Researcher: The target is a luciferase domain-containing protein from Streptomycetaceae, possibly just one domain of it. The site is largely helical, with loops at its edges, and the binder is an 88-residue minibinder.

Target sequence: MNAARRAMEQLQTWPDLTGAPASCGTGLALQVDQCEIVHFHDDRSADLHLTVLAIRHLAAELERSTAIRVLSSSPWVTVRLDCATDADVLLSLTSVALQAHSARSGTGSSPQPPCNLHRVTIRKGQGG

Starting binder: QTYEEYIKMFIENQKKFLKRFEALKKKKEEEDEEEEEEEEEILEDMKKVFREMAKELKKAKSPEEIEEVFTEFMKKFLKIWNKLQRRR

The two are predicted to dock like this:
Amino acid sequence: MNAARRAMEQLQTWPDLTGAPASCGTGLALQVDQCEIVHFHDDRSADLHLTVLAIRHLAAELERSTAIRVLSSSPWVTVRLDCATDADVLLSLTSVALQAHSARSGTGSSPQPPCNLHRVTIRKGQGG
Amino acid sequence: QTYEEYIKMFIENQKKFLKRFEALKKKKEEEDEEEEEEEEEILEDMKKVFREMAKELKKAKSPEEIEEVFTEFMKKFLKIWNKLQRRR
């Protein structure tokens, strides 16, 4: 079945995550305390708010991935979701993101950095 | 508190990944013996990384140390997962 839908349904069972319309205007966001963690814009990928620090720690492997796109100066990564194991990887990365966000001081309402919508093309569609 | 929940979900997701990978490996055994040998190496590498994480988590004494173990594990996990992406 669709990997993005599977990931979205599984993440919605997590007690800390709540669903809301994505702030970018397209799709569904999953958030903790009004901080958006994941955006699902379509059926093929997800944007994950992994944070700059976590991206820096994982940079070598994220940059080598054919299924993960990293943009300079963006705290979001885009994860291709073609199969069930991709969804499992997204869930694991979401745990990293939640850890990174909780390690920071909690804030009420704060500006959220823009996601990667319209800025990333996943390589599988380009014959990559 | 919250760290314990995230660690639990991370571990459960890794277990799900291993089960799905084993299932995919069984389907591919019908196709190519060379692919089976490579997938077995990947599975063994994943198991080693899981065992290493478990050992390091027992040593961690602070939330910061837990975050470091979690991040280092994910780094190694992504390295292995990237091998699987080449095969699709």

How do they meet?

Modeller: The binder lays its first and third helices against the site. All structures and outcomes here come from a structural model, so they are plausible predictions, not measurements. Each step alters the template, meaning the best design so far, and is judged against it.

Researcher: Take phenylalanine 10 to proline, in the binder's first helix. Phe10 rests on the target's Ser92 and Ser95.

Modeller: That is expected to hurt, and the template stays. The variant has no reliable placement on the target. Proline removes the ring and a backbone hydrogen bond donor, so it probably disturbs both packing and helix.

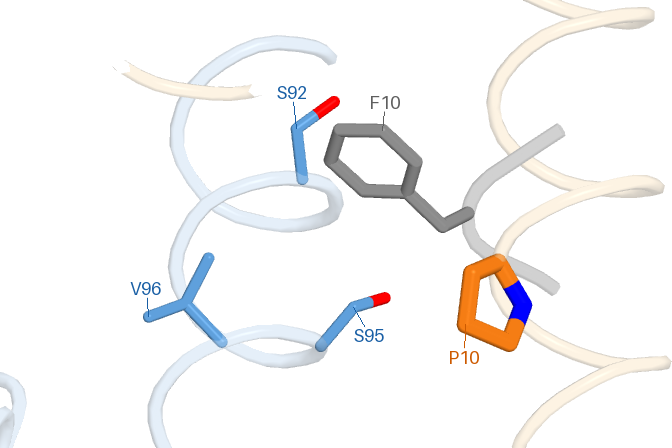
Phenylalanine 10 to proline near Ser92, Ser95 and Val96, with the old side chain gray, the new one orange and target residues blue. These views use one predicted model apiece and draw its polar contacts as dashes; the text goes by what most predictions agree on, which may be fewer bonds.

Researcher: What about leucine 78 to tyrosine, in the third helix? The leucine lies against the target's Glu61.

Modeller: This is a much poorer predicted binder, with no trustworthy pose. The bulky ring may not fit the space leucine occupies.

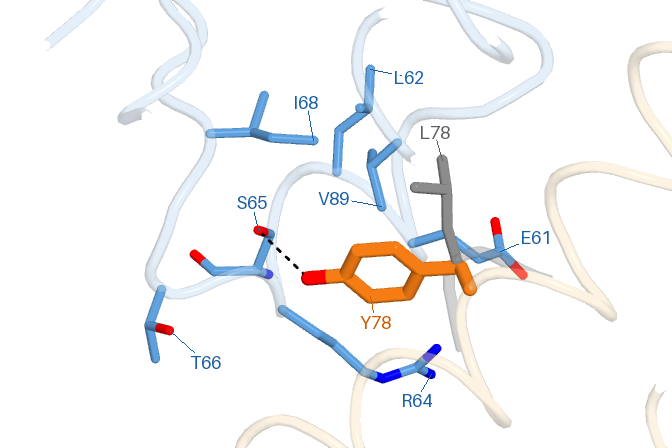
Leucine 78 to tyrosine, with the target's Glu61, Leu62, Ile68 and Val89.

Researcher: Phe17, in the first helix, covers the target's Thr85 and Asp88. How does phenylalanine 17 to histidine fare?

Modeller: Predicted binding is about the same, so Phe17 stays. Histidine keeps the Asp88 contact but loses Thr85, and the binder's Asn82 loses its hydrogen bond to the target's Ser65. A smaller flat ring seems an adequate stand-in.

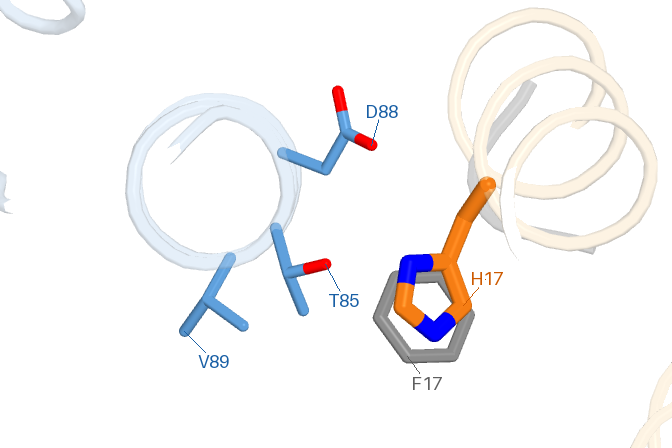
Phenylalanine 17 to histidine beside the target's Thr85, Asp88 and Val89.

Researcher: And methionine 74 to isoleucine? This third-helix residue touches the target's Ser92, Leu93 and Val96.

Modeller: Little change is expected, and methionine is retained. Isoleucine meets the target's Leu58 and Val96, apparently trading one set of greasy contacts for another.

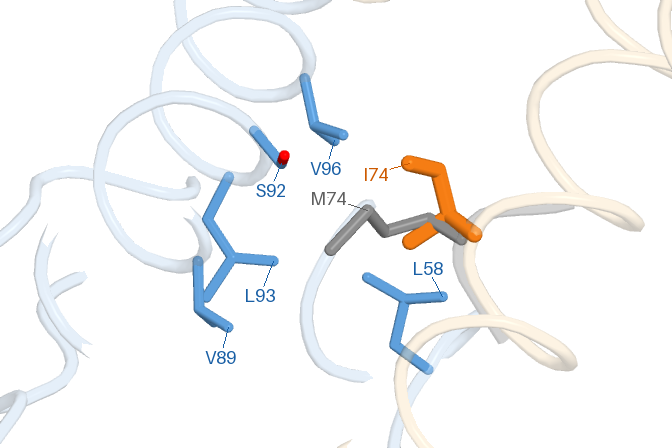
Methionine 74 to isoleucine among the target's Leu58, Ser92, Leu93 and Val96.

Researcher: A turn along, Phe77 leans on the target's Val89. Suppose we change phenylalanine 77 to valine.

Modeller: The prediction hardly moves, and the template is unchanged. Valine makes no lasting target contact, but the binder's Trp81 gains a hydrogen bond to the target's Asp86, which may compensate.

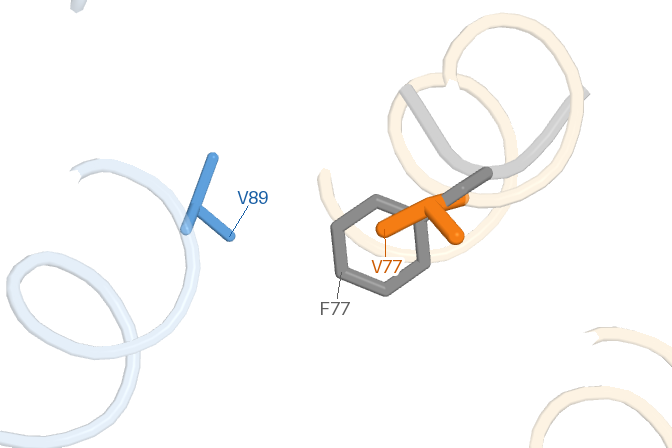
Phenylalanine 77 to valine next to the target's Val89.

Researcher: Glu67, early in the third helix, sits against the target's Gln99. What of glutamate 67 to serine?

Modeller: It is expected neither to help nor to hurt, so glutamate remains. Serine only grazes Gln99, suggesting that this contact contributes little at this stage.

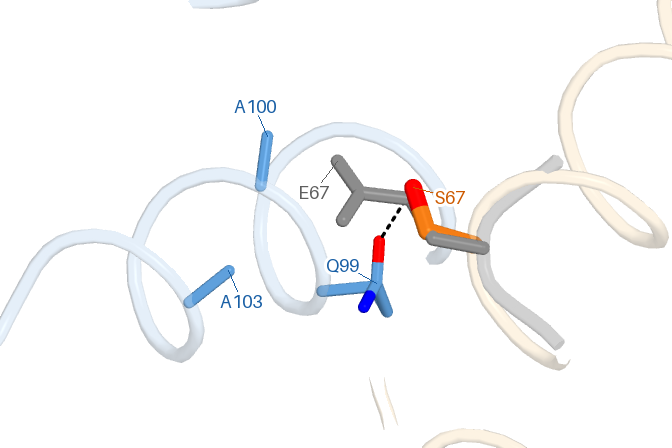
Glutamate 67 to serine near the target's Gln99, Ala100 and Ala103.

Researcher: At that helix's other end, Gln85 hydrogen-bonds to the target's Ser65 and touches its Ala67. What does glutamine 85 to phenylalanine do?

Modeller: It gives a better predicted binder, which becomes the template. The ring settles on the target's Thr85, and the binder's Phe77 now also reaches the target's Ser92. The new packing presumably outweighs a hydrogen bond that water could equally supply.

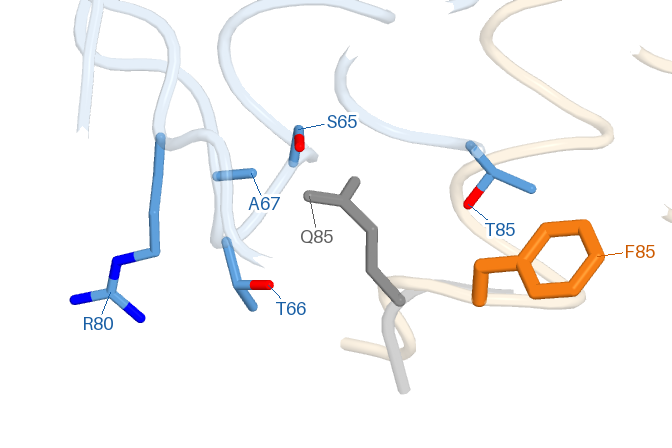
Glutamine 85 to phenylalanine, with the target's Ser65, Ala67 and Thr85.

Researcher: Now tyrosine 6 to serine together with tryptophan 81 to asparagine. Tyr6, in the first helix, touches the target's Leu98, while Trp81, in the third, spans its Ala67, Ile68, Asp86 and Val89.

Modeller: The pair is expected to hurt and is set aside. Ser6 hydrogen-bonds to the target's Asp16, but Asn81 merely brushes its Thr85 and Val89. Losing tryptophan's broad surface is a plausible cause, though this step cannot separate the substitutions.

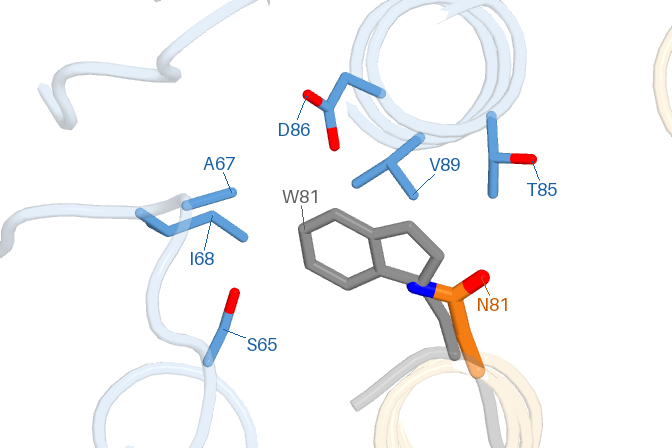
Tryptophan 81 to asparagine among the target's Ala67, Ile68, Thr85, Asp86 and Val89.

Researcher: How about phenylalanine 70 to valine with methionine 74 to phenylalanine? Phe70 lies on the target's Ser95, Val96 and Gln99, and Met74 on its Leu58, Ser92, Leu93 and Val96.

Modeller: The result is a far poorer predicted binder that finds no convincing pose. Moving the ring one turn along could leave a hollow at 70 and crowding at 74, and either might be responsible.

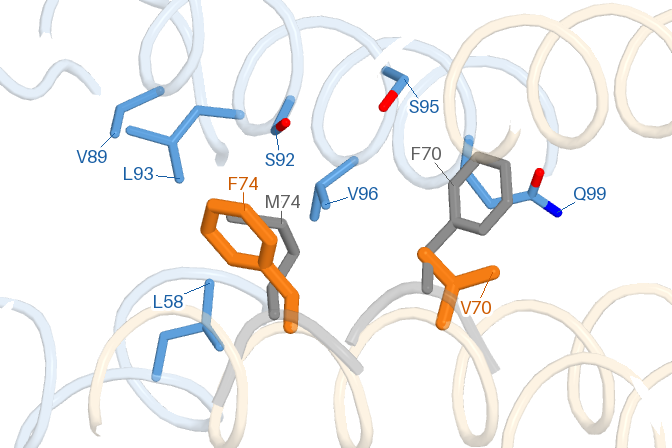
Phenylalanine 70 to valine and methionine 74 to phenylalanine, with the target's Leu58, Leu93, Val96 and Gln99.

Researcher: In the first helix, consider lysine 16 to arginine plus leucine 24 to histidine. Lys16 just skims the target's Gln10, and Leu24 has no consistent target contact.

Modeller: Together they are expected to help, and both enter the template. Arg16 lightly touches the target's Gln10, Asp88 and Leu91, His24 stays clear, and the binder's Arg20 gains packing on the target's Thr85. A positive charge reaching Asp88 could be useful, but neither substitution can be credited alone.

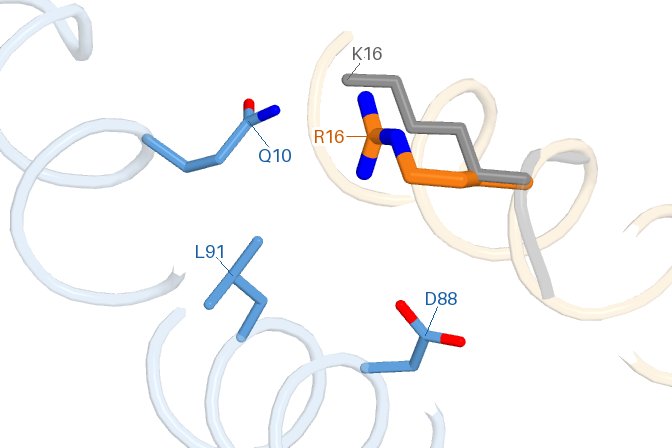
Lysine 16 to arginine near the target's Gln10, Asp88 and Leu91.

Researcher: Arg20 forms a salt bridge with the target's Asp88 and contacts its Ala84 and Thr85, though close to its like-charged Arg6. Leu78 touches the target's Glu61 and Leu62. What happens with arginine 20 to asparagine and leucine 78 to proline?

Modeller: They are expected to hurt badly, leaving no dependable pose, and neither is kept. Asparagine gives up the charge pairing and proline probably distorts the third helix, but their shares are unknown.

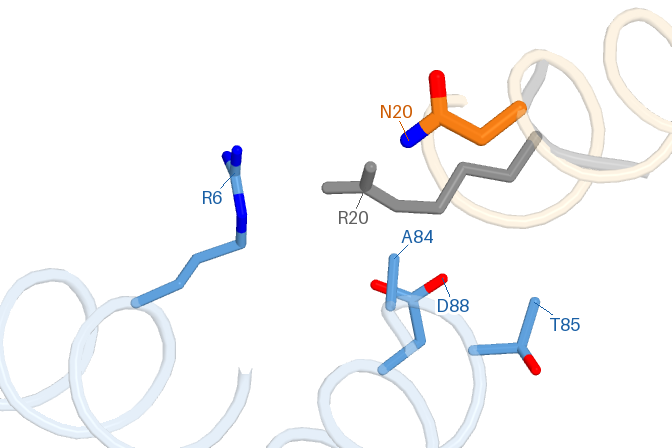
Arginine 20 to asparagine, with the variant laid onto the earlier design's pose near the target's Arg6, Ala84, Thr85 and Asp88.

Researcher: Lys79, in the third helix, lies against the target's Glu61. What about lysine 79 to leucine?

Modeller: This makes a better predicted binder and is carried forward. Leucine only brushes the target's Arg64, while the binder's Lys75 takes up contact with Glu61. Removing a positive charge near Arg64 might contribute, but the contacts offer no clear explanation.

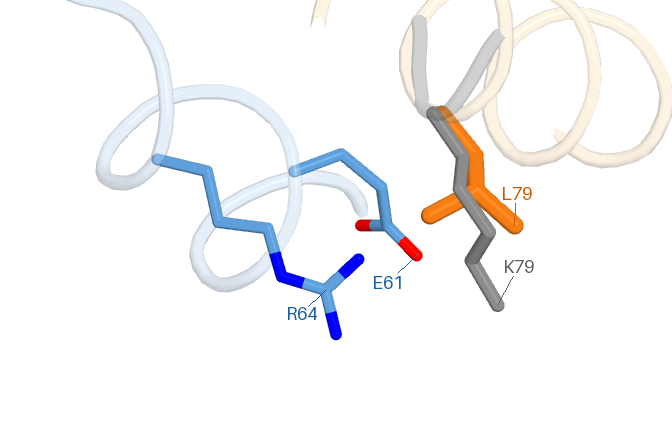
Lysine 79 to leucine beside the target's Glu61 and Arg64.

Researcher: In the binder's tail, Arg86 makes salt bridges with the target's Asp82 and Asp86, touches its Ala67 and lies near its Arg80. Try arginine 86 to threonine.

Modeller: Predicted binding is much poorer, so arginine stays. Threonine holds no steady contact, and the binder's distant Pro63 and Glu64 lose the target's Ser102 and Ala103. The salt bridges probably anchor the whole helix, despite the nearby like charge.

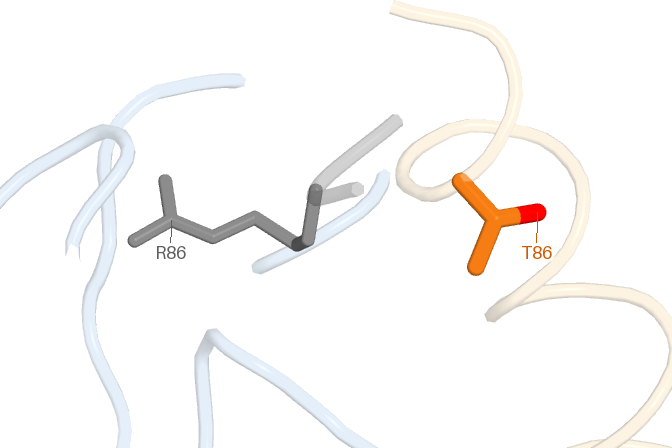
Arginine 86 to threonine, with the old binder laid onto the new pose and no target residue close enough to be drawn.

Researcher: Phe77 now covers the target's Asp88, Val89 and Ser92. How does phenylalanine 77 to histidine compare?

Modeller: It is expected to hurt considerably and is not adopted. Histidine keeps only Val89, and the binder's Asn13 and Phe17 also lose contacts. A polar ring may be costly to bury here, whereas nonpolar valine was tolerated in the earlier template.

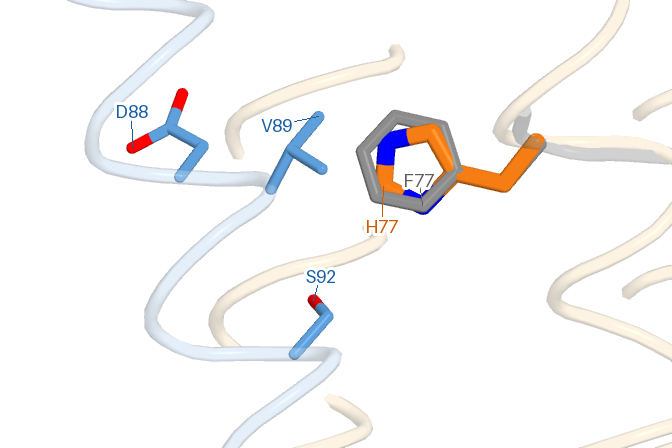
Phenylalanine 77 to histidine against the target's Asp88, Val89 and Ser92.

Researcher: Met9, in the first helix, rests on the target's Trp14. And methionine 9 to alanine?

Modeller: The two are comparable predicted binders, so Met9 remains. Alanine still touches Trp14, which suggests the longer side chain adds little.

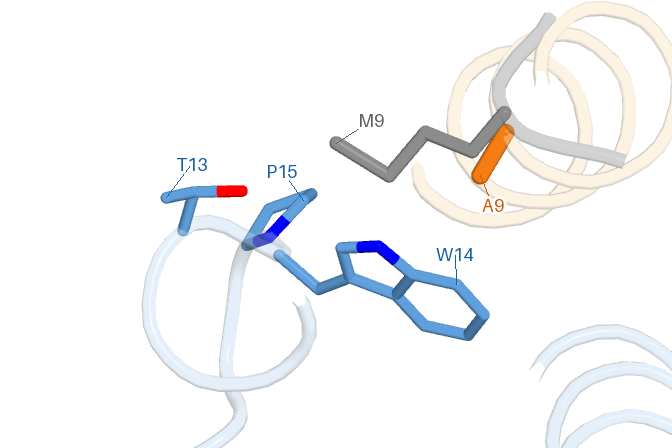
Methionine 9 to alanine beside the target's Thr13, Trp14 and Pro15.

Researcher: Tyr6 now contacts the target's Trp14, Pro15 and Leu98, and hydrogen-bonds to the Pro15 backbone. What does tyrosine 6 to glutamine bring?

Modeller: It is expected to help, and joins the template. Glutamine gives up that packing and hydrogen-bonds to the target's Asp16 and Gln99. Its amide seems long enough to link the loop and the helix, whereas the earlier serine reached only Asp16.

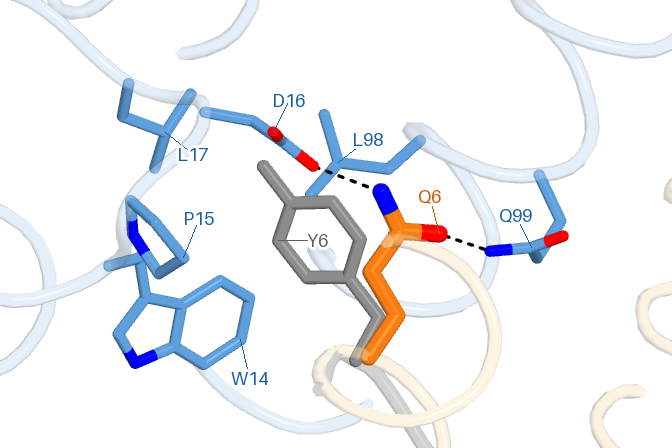
Tyrosine 6 to glutamine, with the target's Trp14, Pro15, Asp16, Leu98 and Gln99.

Researcher: Take leucine 78 to asparagine, where the leucine still meets the target's Glu61.

Modeller: That is a far poorer predicted binder, without a credible pose, so leucine stays. Asparagine is similar in size but polar. Alongside the tyrosine result, this suggests the position needs both modest bulk and a hydrophobic surface.

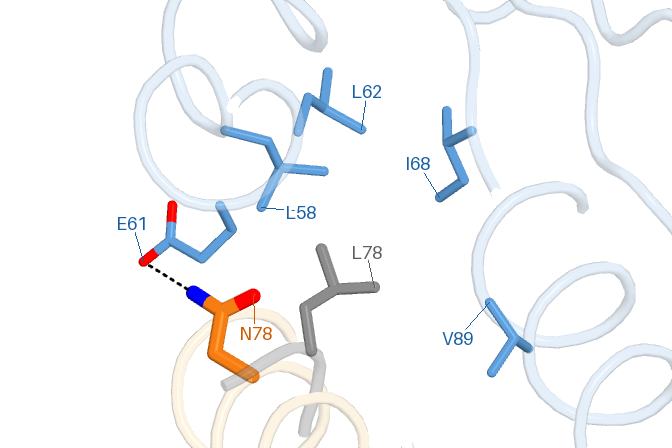
Leucine 78 to asparagine among the target's Leu58, Glu61, Leu62, Ile68 and Val89.

Researcher: What about phenylalanine 77 to tryptophan, on that same patch of the target's Asp88, Val89 and Ser92?

Modeller: It is expected to hurt, and phenylalanine is retained. Tryptophan reaches the same residues, but the binder's Met74 loses the target's Leu58. The larger ring may nudge the helix out of position.

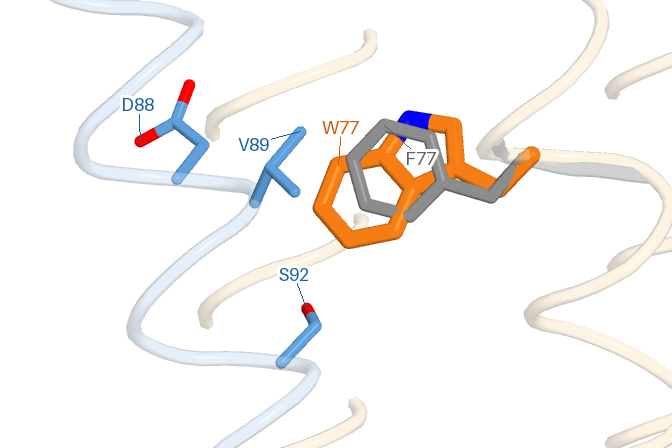
Phenylalanine 77 to tryptophan against the target's Asp88, Val89 and Ser92.

Researcher: And phenylalanine 17 to arginine? Phe17 still lies over the target's Thr85 and Asp88.

Modeller: Predicted binding becomes far poorer, with no reliable pose, and Phe17 stays. Although Asp88 is acidic, the binder's Arg16 and Arg20 are already nearby. Another arginine may crowd like charges while removing the compact ring that histidine preserved.

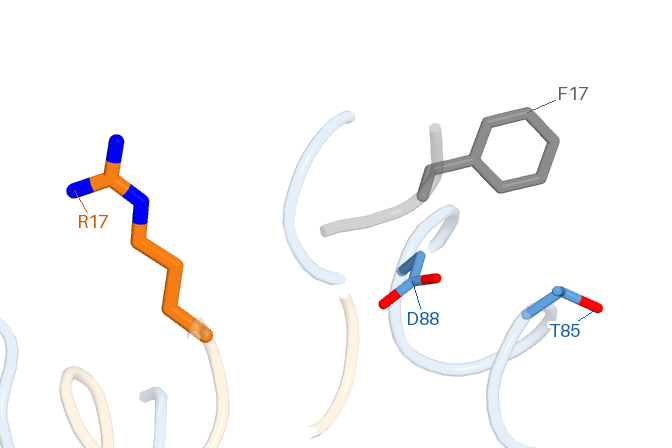
Phenylalanine 17 to arginine, with the variant laid onto the earlier design's pose near the target's Thr85 and Asp88.

Researcher: Which design comes out best overall?

Modeller: The one combining glutamine 85 to phenylalanine, lysine 16 to arginine, leucine 24 to histidine, lysine 79 to leucine and tyrosine 6 to glutamine. It is a far better predicted binder than the start, with a confidently modelled interface.

Final binder: QTYEEQIKMFIENQKRFLKRFEAHKKKKEEEDEEEEEEEEEILEDMKKVFREMAKELKKAKSPEEIEEVFTEFMKKFLLIWNKLFRRR

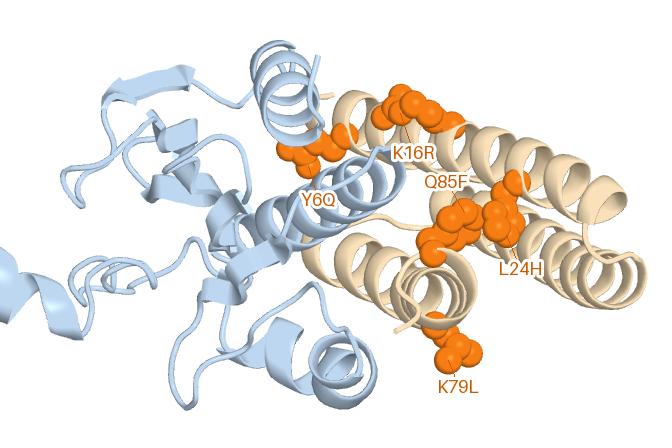
The whole final complex, with the target pale blue, the binder pale orange and side chains that differ from the start as orange spheres.

Researcher: What does this target want from a binder?

Modeller: The predictions favor well-fitted hydrophobic side chains along the binder's helices: Phe10 over the target's Ser92 and Ser95, Phe77 over its Val89, Leu78 by its Glu61, and Phe85 on its Thr85. Binder position 17 suits a compact ring, and 74 accepts methionine or isoleucine. The binder's Phe70 and Trp81 also look important, though each changes only as part of a pair.

Around that core, the predictions favor polar partners. The binder's Arg86 pairs with the target's Asp82 and Asp86, its Arg16 and Arg20 with the target's Asp88, and its Gln6 with the target's Asp16 and Gln99. Binder position 79 prefers leucine to lysine, while 9 and 67 tolerate smaller residues in the templates tried.

They argue against proline within the contact helices, polar or oversized side chains at binder positions 77 and 78, arginine at 17, and giving up the long, positively charged side chain at 86.